# An antibody Fv against a Delftia DUF4259 protein

An arginine, followed in its loop by two prolines, is the landmark of this site on the DUF4259 domain-containing protein from Delftia. The site also takes in a helical face and another loop rich in charged residues.

Target: MGTWSTEIFGNDESFHWLGLLERKKDYSLIRESFEEINVAKDSYIEIDLASGALAAAEVIAQAYGHPGSSINIVERIAEWLEFDCIESPSPDLLPMARLAVGRVLRPPCEALEGWQSVEDLEEWCQHVRALQARLNMVS

Starting Fv: VH: QVQLVQSGSEVKKPGASVTVSCKASGYNILAHEYHWVRQAPGQGLEWIGWIFLLLDETNYGQKFEDRVSMTRETSISTAYMELRSLRSDDTAVYYCLTLVYTPDDVRDYWGQGTLVTVSS VL: DIQMTQSPSTLSASVGDRVTITCRASQTIDDSLAWYQQKPGKAPNILIYKASNLANGVPARFSGGGSGTEFTLTISGLQPDDFATYYCQQSDLDTWTFGQGTKVEIK

Predicted complex (target, then binder):
């Protein structure tokens, strides 16, 4: 699994997830990503589940008008939202996204615990908290 | 691997406050919840609360909510637990601990314990 | 707060015995239950997490069972090293509660 930055899409798992989304015409992958993490409670969260949940939350934030800062990711999500997806997001996906992002920021979670340096951990956390803030901007 | 080293024993009078420190060393120590548990002489274990060092988030037991504060100093990887308005039944050994999980396993790491004695 | 009640408070047993300790929660905690062992003068150590999973290095003679509100710790073939005090601990609702403990003594 390659990781090249602390950004939410700075890894192979997140890009793989986005590729899977691009083959979908609805929010089913996004909903499944949230449901799986939101029932975990105190179970260990593996990197693929955490990365998928964060990627799904980025799509939801952008669907509600609060895109992230990575231009190429924003453009891919915009293409999917505009041309591939045949639905608007169900209103319940937003609280599900908020809960999922919150869970990723709590141990036990591989995406949280896997950083080798404090600096990278704190930088990643800043990116996730910025996503969290964008989800909370939706009225 | 995580190692937790606590501050030394303390003797306090009723009404005073005590602060116990817990210095963490090891891999990725900010990404863990650090719990505080006490044990009065001859008694069972009693949970006080936890602090998540990365986000400076805390959660306290209902019994302690009004008297406890947990803080951190990330530059020295140290958690602090302050207990205020001490009384004699606060005499106990105070432990800090964390649980570190993998998909198939858990390991607990405990500090050595800090005896706090409250007497007039 | 969730209340945790252990029984028995004290248990006398011999080496080789099968011993069962029960823990009851005041409300459902699903499988968010751990068991700890403590020897005199030592910090506790975890034996079981998520009701039935053995922690690192814990011998197979220890087993955990139950879910919801009723849980058990079983020691099959008690060894001299197992004479200690045992605590259950819930972790549901982002807080912890310990049971009052069960002391396992030599008969």

All structures, and all verdicts on binding, are computed rather than measured. Binder residues carry H: (heavy) or L: (light), and target residues have no prefix. Numbering runs sequentially along each chain. Each trial modifies the working design, the best so far.

## Trial 1: H:F52D and L:D30Y

The predicted affinity of the H:F52D, L:D30Y variant comes out far behind the starting design's. Originally, H:F52 rests against P107 and L112, while L:D30 forms a salt bridge with K41. The variant cannot be placed reliably. Putting charge on a nonpolar patch and removing an ion pair are both plausible costs.

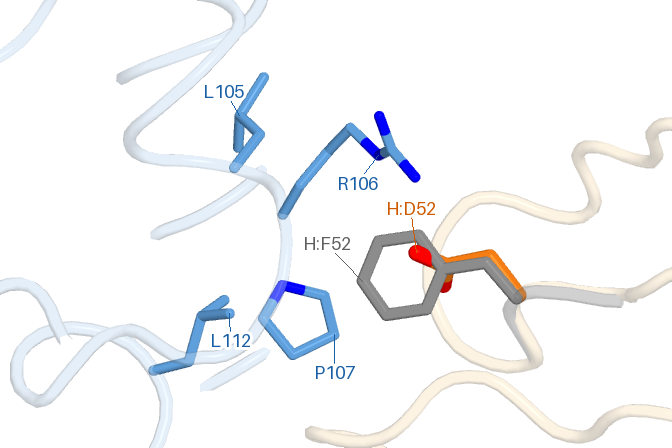
H:F52D near P107 and L112, with the old side chain gray, the new one orange and target residues blue. Each close-up shows one of several predicted models, with close polar atoms joined by dashes; the discussion ignores those that don't recur across predictions.

## Trial 2: H:F52D and L:K50E

H:F52D with L:K50E reads as a large loss in predicted affinity. Besides the aromatic ring, this removes a lysine that pairs with D42 and hydrogen-bonds to S43. Again no dependable pose emerges. Suspicion falls on the shared H:F52D, although neither trial isolates it.

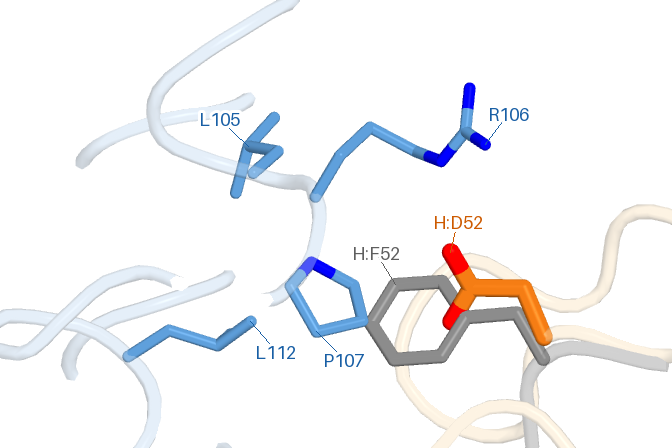
H:F52D laid onto the earlier design's pose, near P107 and L112.

## Trial 3: H:Y27F and H:Y101L

Against the working design, H:Y27F with H:Y101L keeps modelled affinity at baseline. Lacking the hydroxyl, H:F27 gives up hydrogen bonds to the G114 and W115 backbone, along with contact with Q116. H:L101 only grazes Y44 and P108, where tyrosine packed. New contacts may compensate: H:N28 shifts from E113 to S117 and V118, and H:F52 reaches L105. Neither replacement is kept.

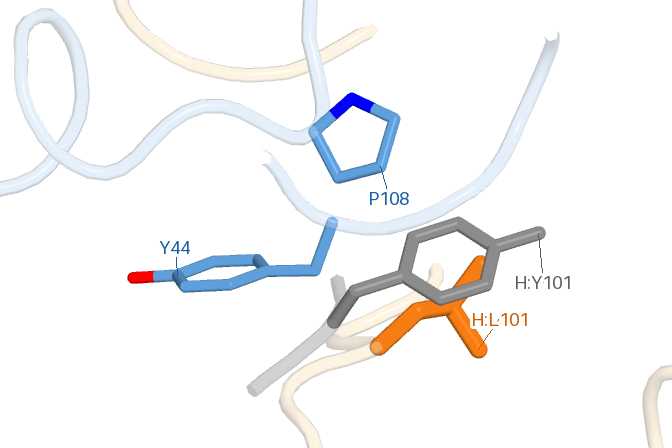
H:Y101L beside Y44 and P108.

## Trial 4: L:S91G and L:D92Q

The L:S91G, L:D92Q variant comes out even in computed affinity. L:S91's hydrogen bond to D42 and L:D92's salt bridge with K41 disappear, while H:P103 gains contact with E46. Both bonds seem dispensable, perhaps because D42 and K41 have other partners. The starting design stays.

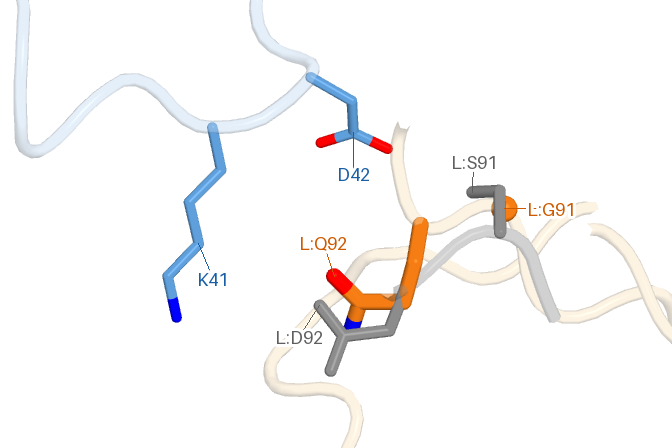
L:S91G and L:D92Q beside K41 and D42.

## Trial 5: H:P103K

H:P103K reads as a large gain in predicted affinity. Proline at this CDR-H3 position lies against Y44. Lysine preserves that contact, packs against E46 and forms a salt bridge with it. A long, positive side chain appears to suit this acidic loop. The replacement is carried forward.

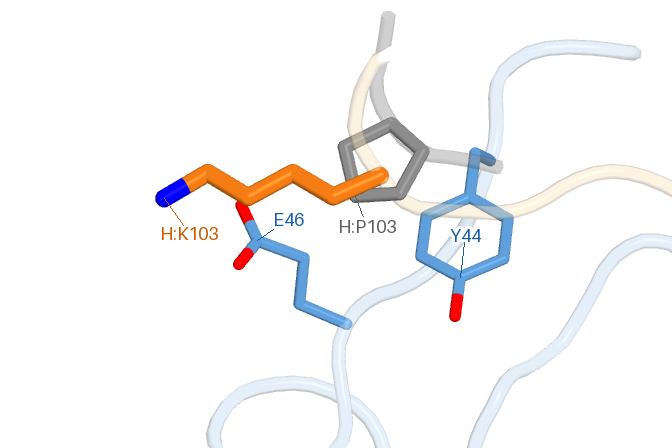
H:P103K beside Y44 and E46.

## Trial 6: L:S32D

From the new baseline, L:S32D lowers expected affinity. A serine hydrogen-bonded to D42 becomes a carboxylate beside it, and the bonds from L:K50 to S43 and L:S91 to D42 also vanish. Repulsion likely outweighs the contacts gained by the heavy chain.

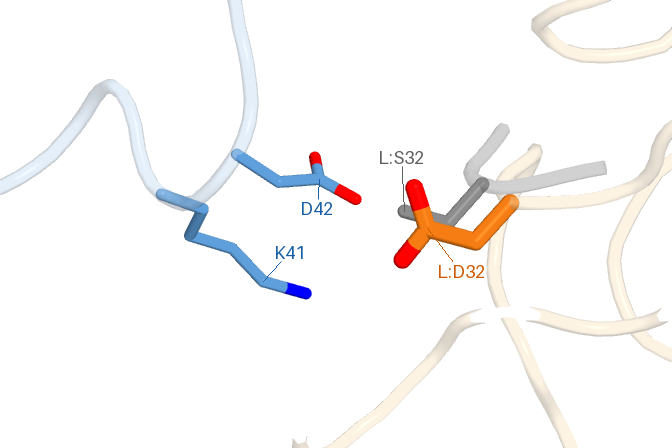
L:S32D beside K41 and D42.

## Trial 7: H:E33D and H:L54I

The H:E33D, H:L54I variant comes out ahead in predicted affinity. The shorter acid retains the R106 salt bridge and P107 contact, although L:D94 lets go of R106. On the helical face, H:I54 keeps L121 and trades C125 for E122, while H:L55 picks up L105 and C125. Broader packing may explain the gain, but the replacements cannot be credited separately. Both are kept.

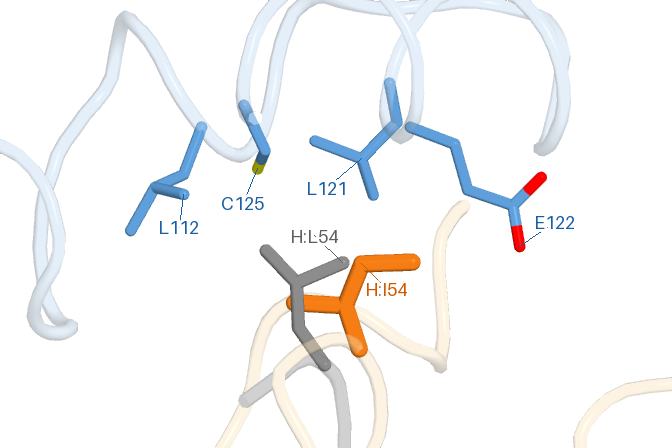
H:L54I among L112, L121, E122 and C125.

## Trial 8: H:Y101D and L:S32T

The prediction for H:Y101D with L:S32T is a loss in affinity. H:D101 still meets P108, but offers that nonpolar ring a charge instead of an aromatic surface. L:T32 scarcely reaches D42, which loses its hydrogen bonds from both L:S32 and L:S91. Either change could be responsible.

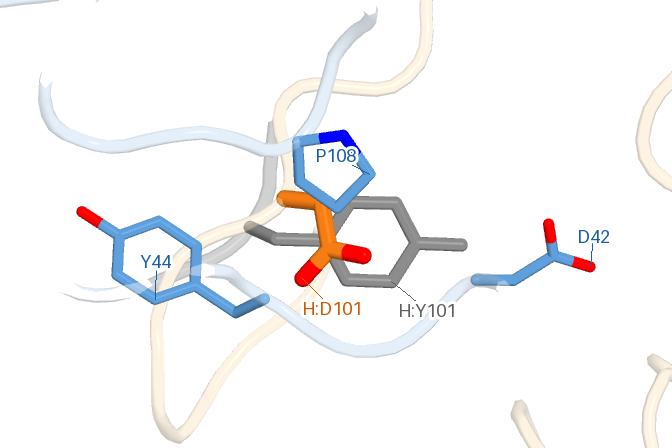
H:Y101D near D42, Y44 and P108.

## Trial 9: H:T102I and L:I29E

Relative to the working design, H:T102I with L:I29E sharply lowers modelled affinity. H:I102 brushes Y44 as threonine did, and L:E29 loses only a marginal contact with K41. The damage looks indirect: D42 loses its bonds with L:S32, L:K50 and L:S91. Possibly L:I29 supports the shape of CDR-L1.

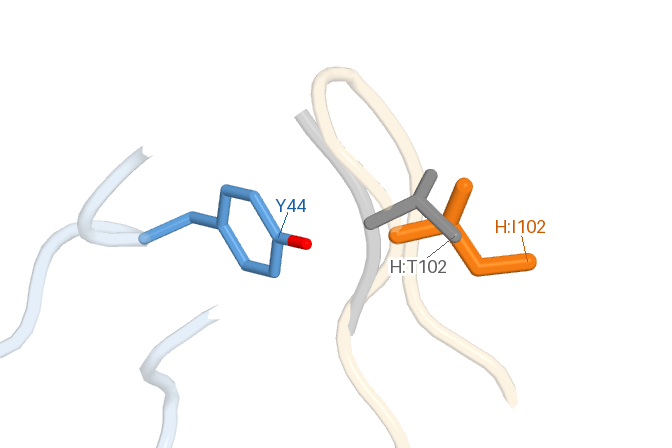
H:T102I beside Y44.

## Trial 10: H:I54P and L:K50E

The H:I54P, L:K50E variant comes out behind in computed affinity. Proline holds L121 but loses E122. Glutamate forfeits the lysine's bonds to D42 and S43. Reduced packing and charge reversal may both contribute.

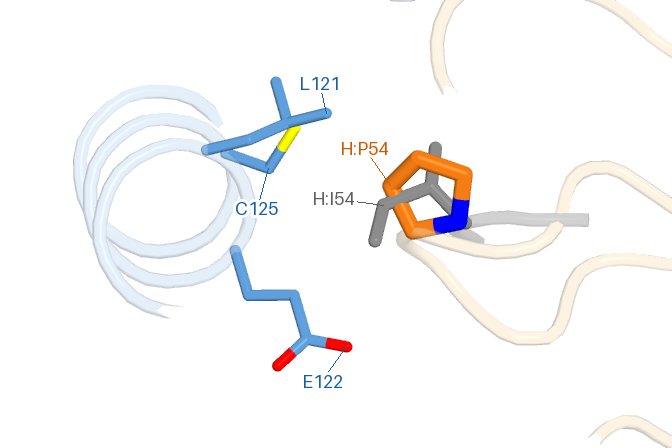
H:I54P near L121, E122 and C125.

## Trial 11: L:S32D

L:S32D, now in the design carrying H:D33 and H:I54, again reads as a loss in predicted affinity. Like charges meet at D42, and the same light-chain hydrogen bonds break. The repetition supports a local electrostatic mismatch.

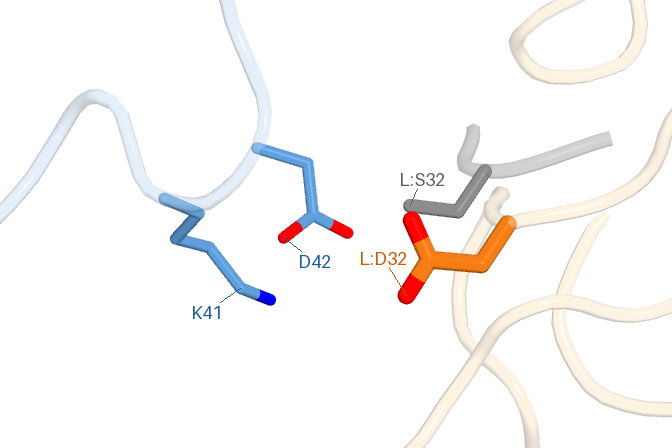
L:S32D near K41 and D42.

## Trial 12: H:D33I and H:L55N

With the working design as baseline, H:D33I plus H:L55N greatly lowers expected affinity. Isoleucine keeps P107 but cannot pair with R106. Asparagine abandons L105 and C125 and only skims R129. R106 finds L:D94 and H:E57 instead, the latter leaving R129, but this apparently cannot offset the combined losses.

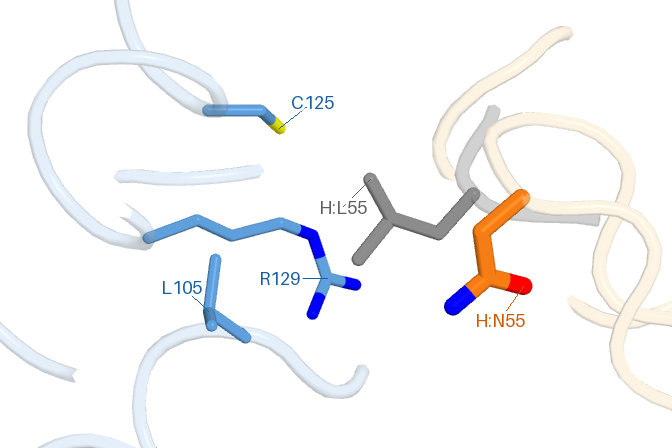
H:L55N near L105, C125 and R129.

## Trial 13: H:R107T

The H:R107T variant comes out even in predicted affinity and is not adopted. Neither side chain engages the target consistently. The salt bridge from H:K103 to E46 disappears without evident cost, suggesting that the lysine contributes more than an ion pair.

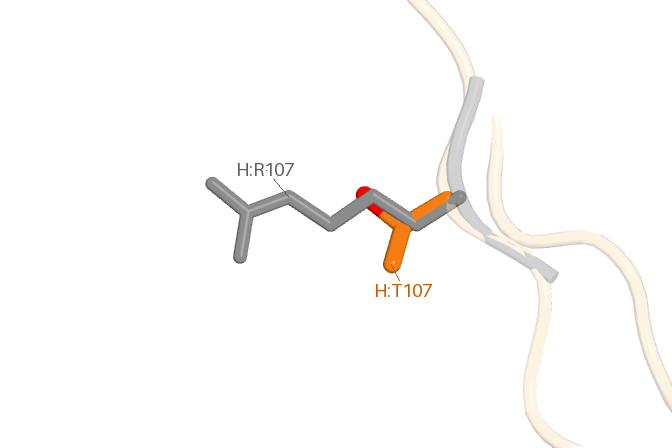
H:R107T, with no target residue close enough to draw.

## Trial 14: H:Y101G and L:S32D

The prediction for H:Y101G with L:S32D is weaker binding. Glycine surrenders P108, H:K103 loses its packing against Y44 and E46, and L:D32 again confronts D42. Since L:S32D is unfavorable alone, the glycine's share is uncertain.

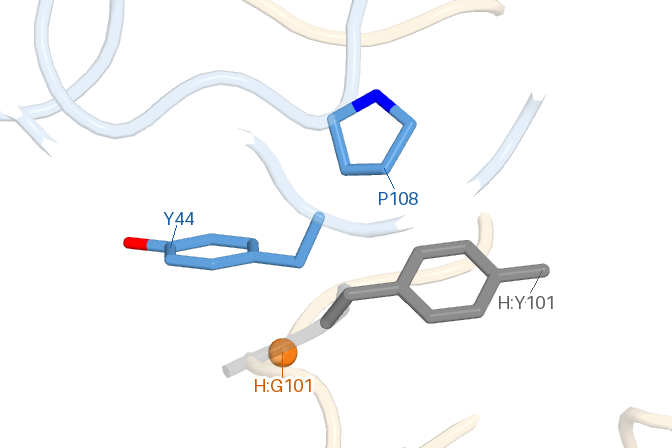
H:Y101G near Y44 and P108.

## Trial 15: H:L30Y and L:D92N

Against the working design, H:L30Y with L:D92N raises modelled affinity. Tyrosine takes over leucine's contact with V118, and asparagine turns the K41 salt bridge into a hydrogen bond. H:N28 moves its backbone bond from E113 to G114, and H:I54 gains C125, while H:K103 leaves Y44. The broader ring may help, but the contacts single out no cause. Both replacements are kept.

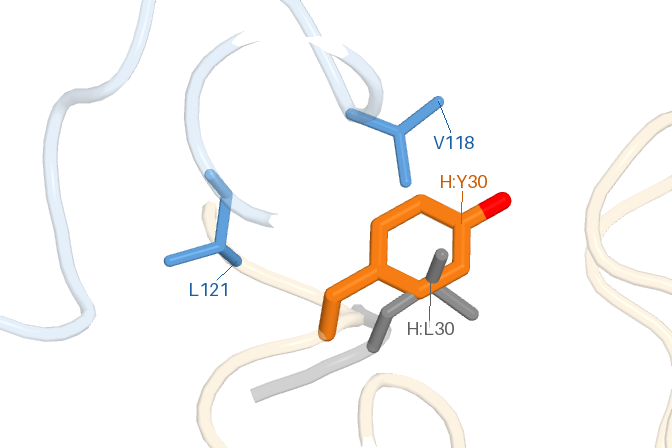
H:L30Y beside V118 and L121.

## Trial 16: H:A31P and L:S91N

The H:A31P, L:S91N variant comes out behind in predicted affinity. Proline adds E113 to alanine's contact with L112, while L:N91, like the serine, hardly meets D42. H:N28 loses its hold on E113 and G114, perhaps because proline constrains CDR-H1.

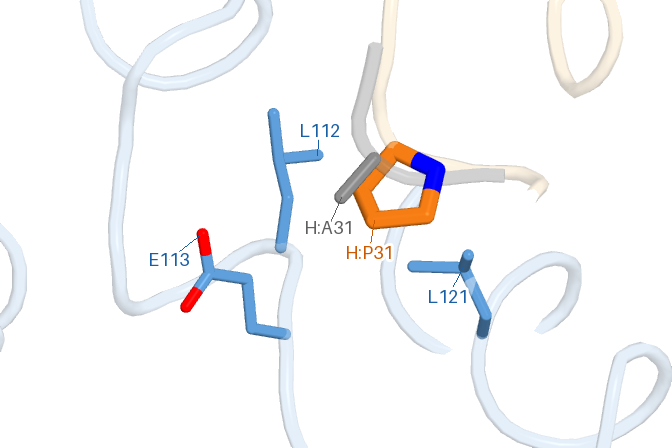
H:A31P near L112, E113 and L121.

## The resulting design

The best design comes from trial 15 and carries H:L30Y, H:E33D, H:L54I, H:P103K and L:D92N. It is predicted to bind far better than the start, through a confidently modelled interface.

Final Fv: VH: QVQLVQSGSEVKKPGASVTVSCKASGYNIYAHDYHWVRQAPGQGLEWIGWIFLILDETNYGQKFEDRVSMTRETSISTAYMELRSLRSDDTAVYYCLTLVYTKDDVRDYWGQGTLVTVSS VL: DIQMTQSPSTLSASVGDRVTITCRASQTIDDSLAWYQQKPGKAPNILIYKASNLANGVPARFSGGGSGTEFTLTISGLQPDDFATYYCQQSNLDTWTFGQGTKVEIK

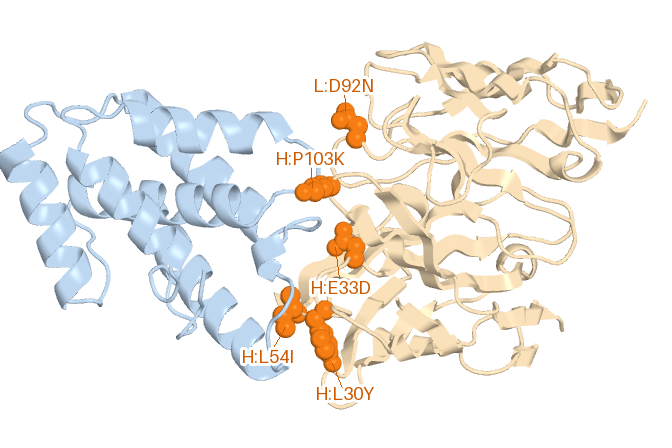
The final complex, with the target pale blue, the binder pale orange and the changed side chains as orange spheres.

## What this target wants

The predictions favor nonpolar cover for the prolines and helical face: aromatic H:F52 on P107 and L112, aliphatic H:I54 and H:L55 around L105, L121 and C125, and H:Y30 on V118. H:Y101 covers P108, though leucine appears tolerable. The landmark R106 is best served with an acid at H:33. Most of these preferences are inferred from paired replacements.

The clearest evidence concerns the charged loop, where the models favor lysine at H:103 beside E46 and serine over aspartate at L:32 beside D42. L:K50 and L:D30 supply opposite charges to D42 and K41, respectively, while L:92 can be a neutral amide.

The predictions argue against adding acids near D42, putting polar side chains at H:52 or H:55, and risking loop shape with proline at H:31 or H:54 or a charge at L:29.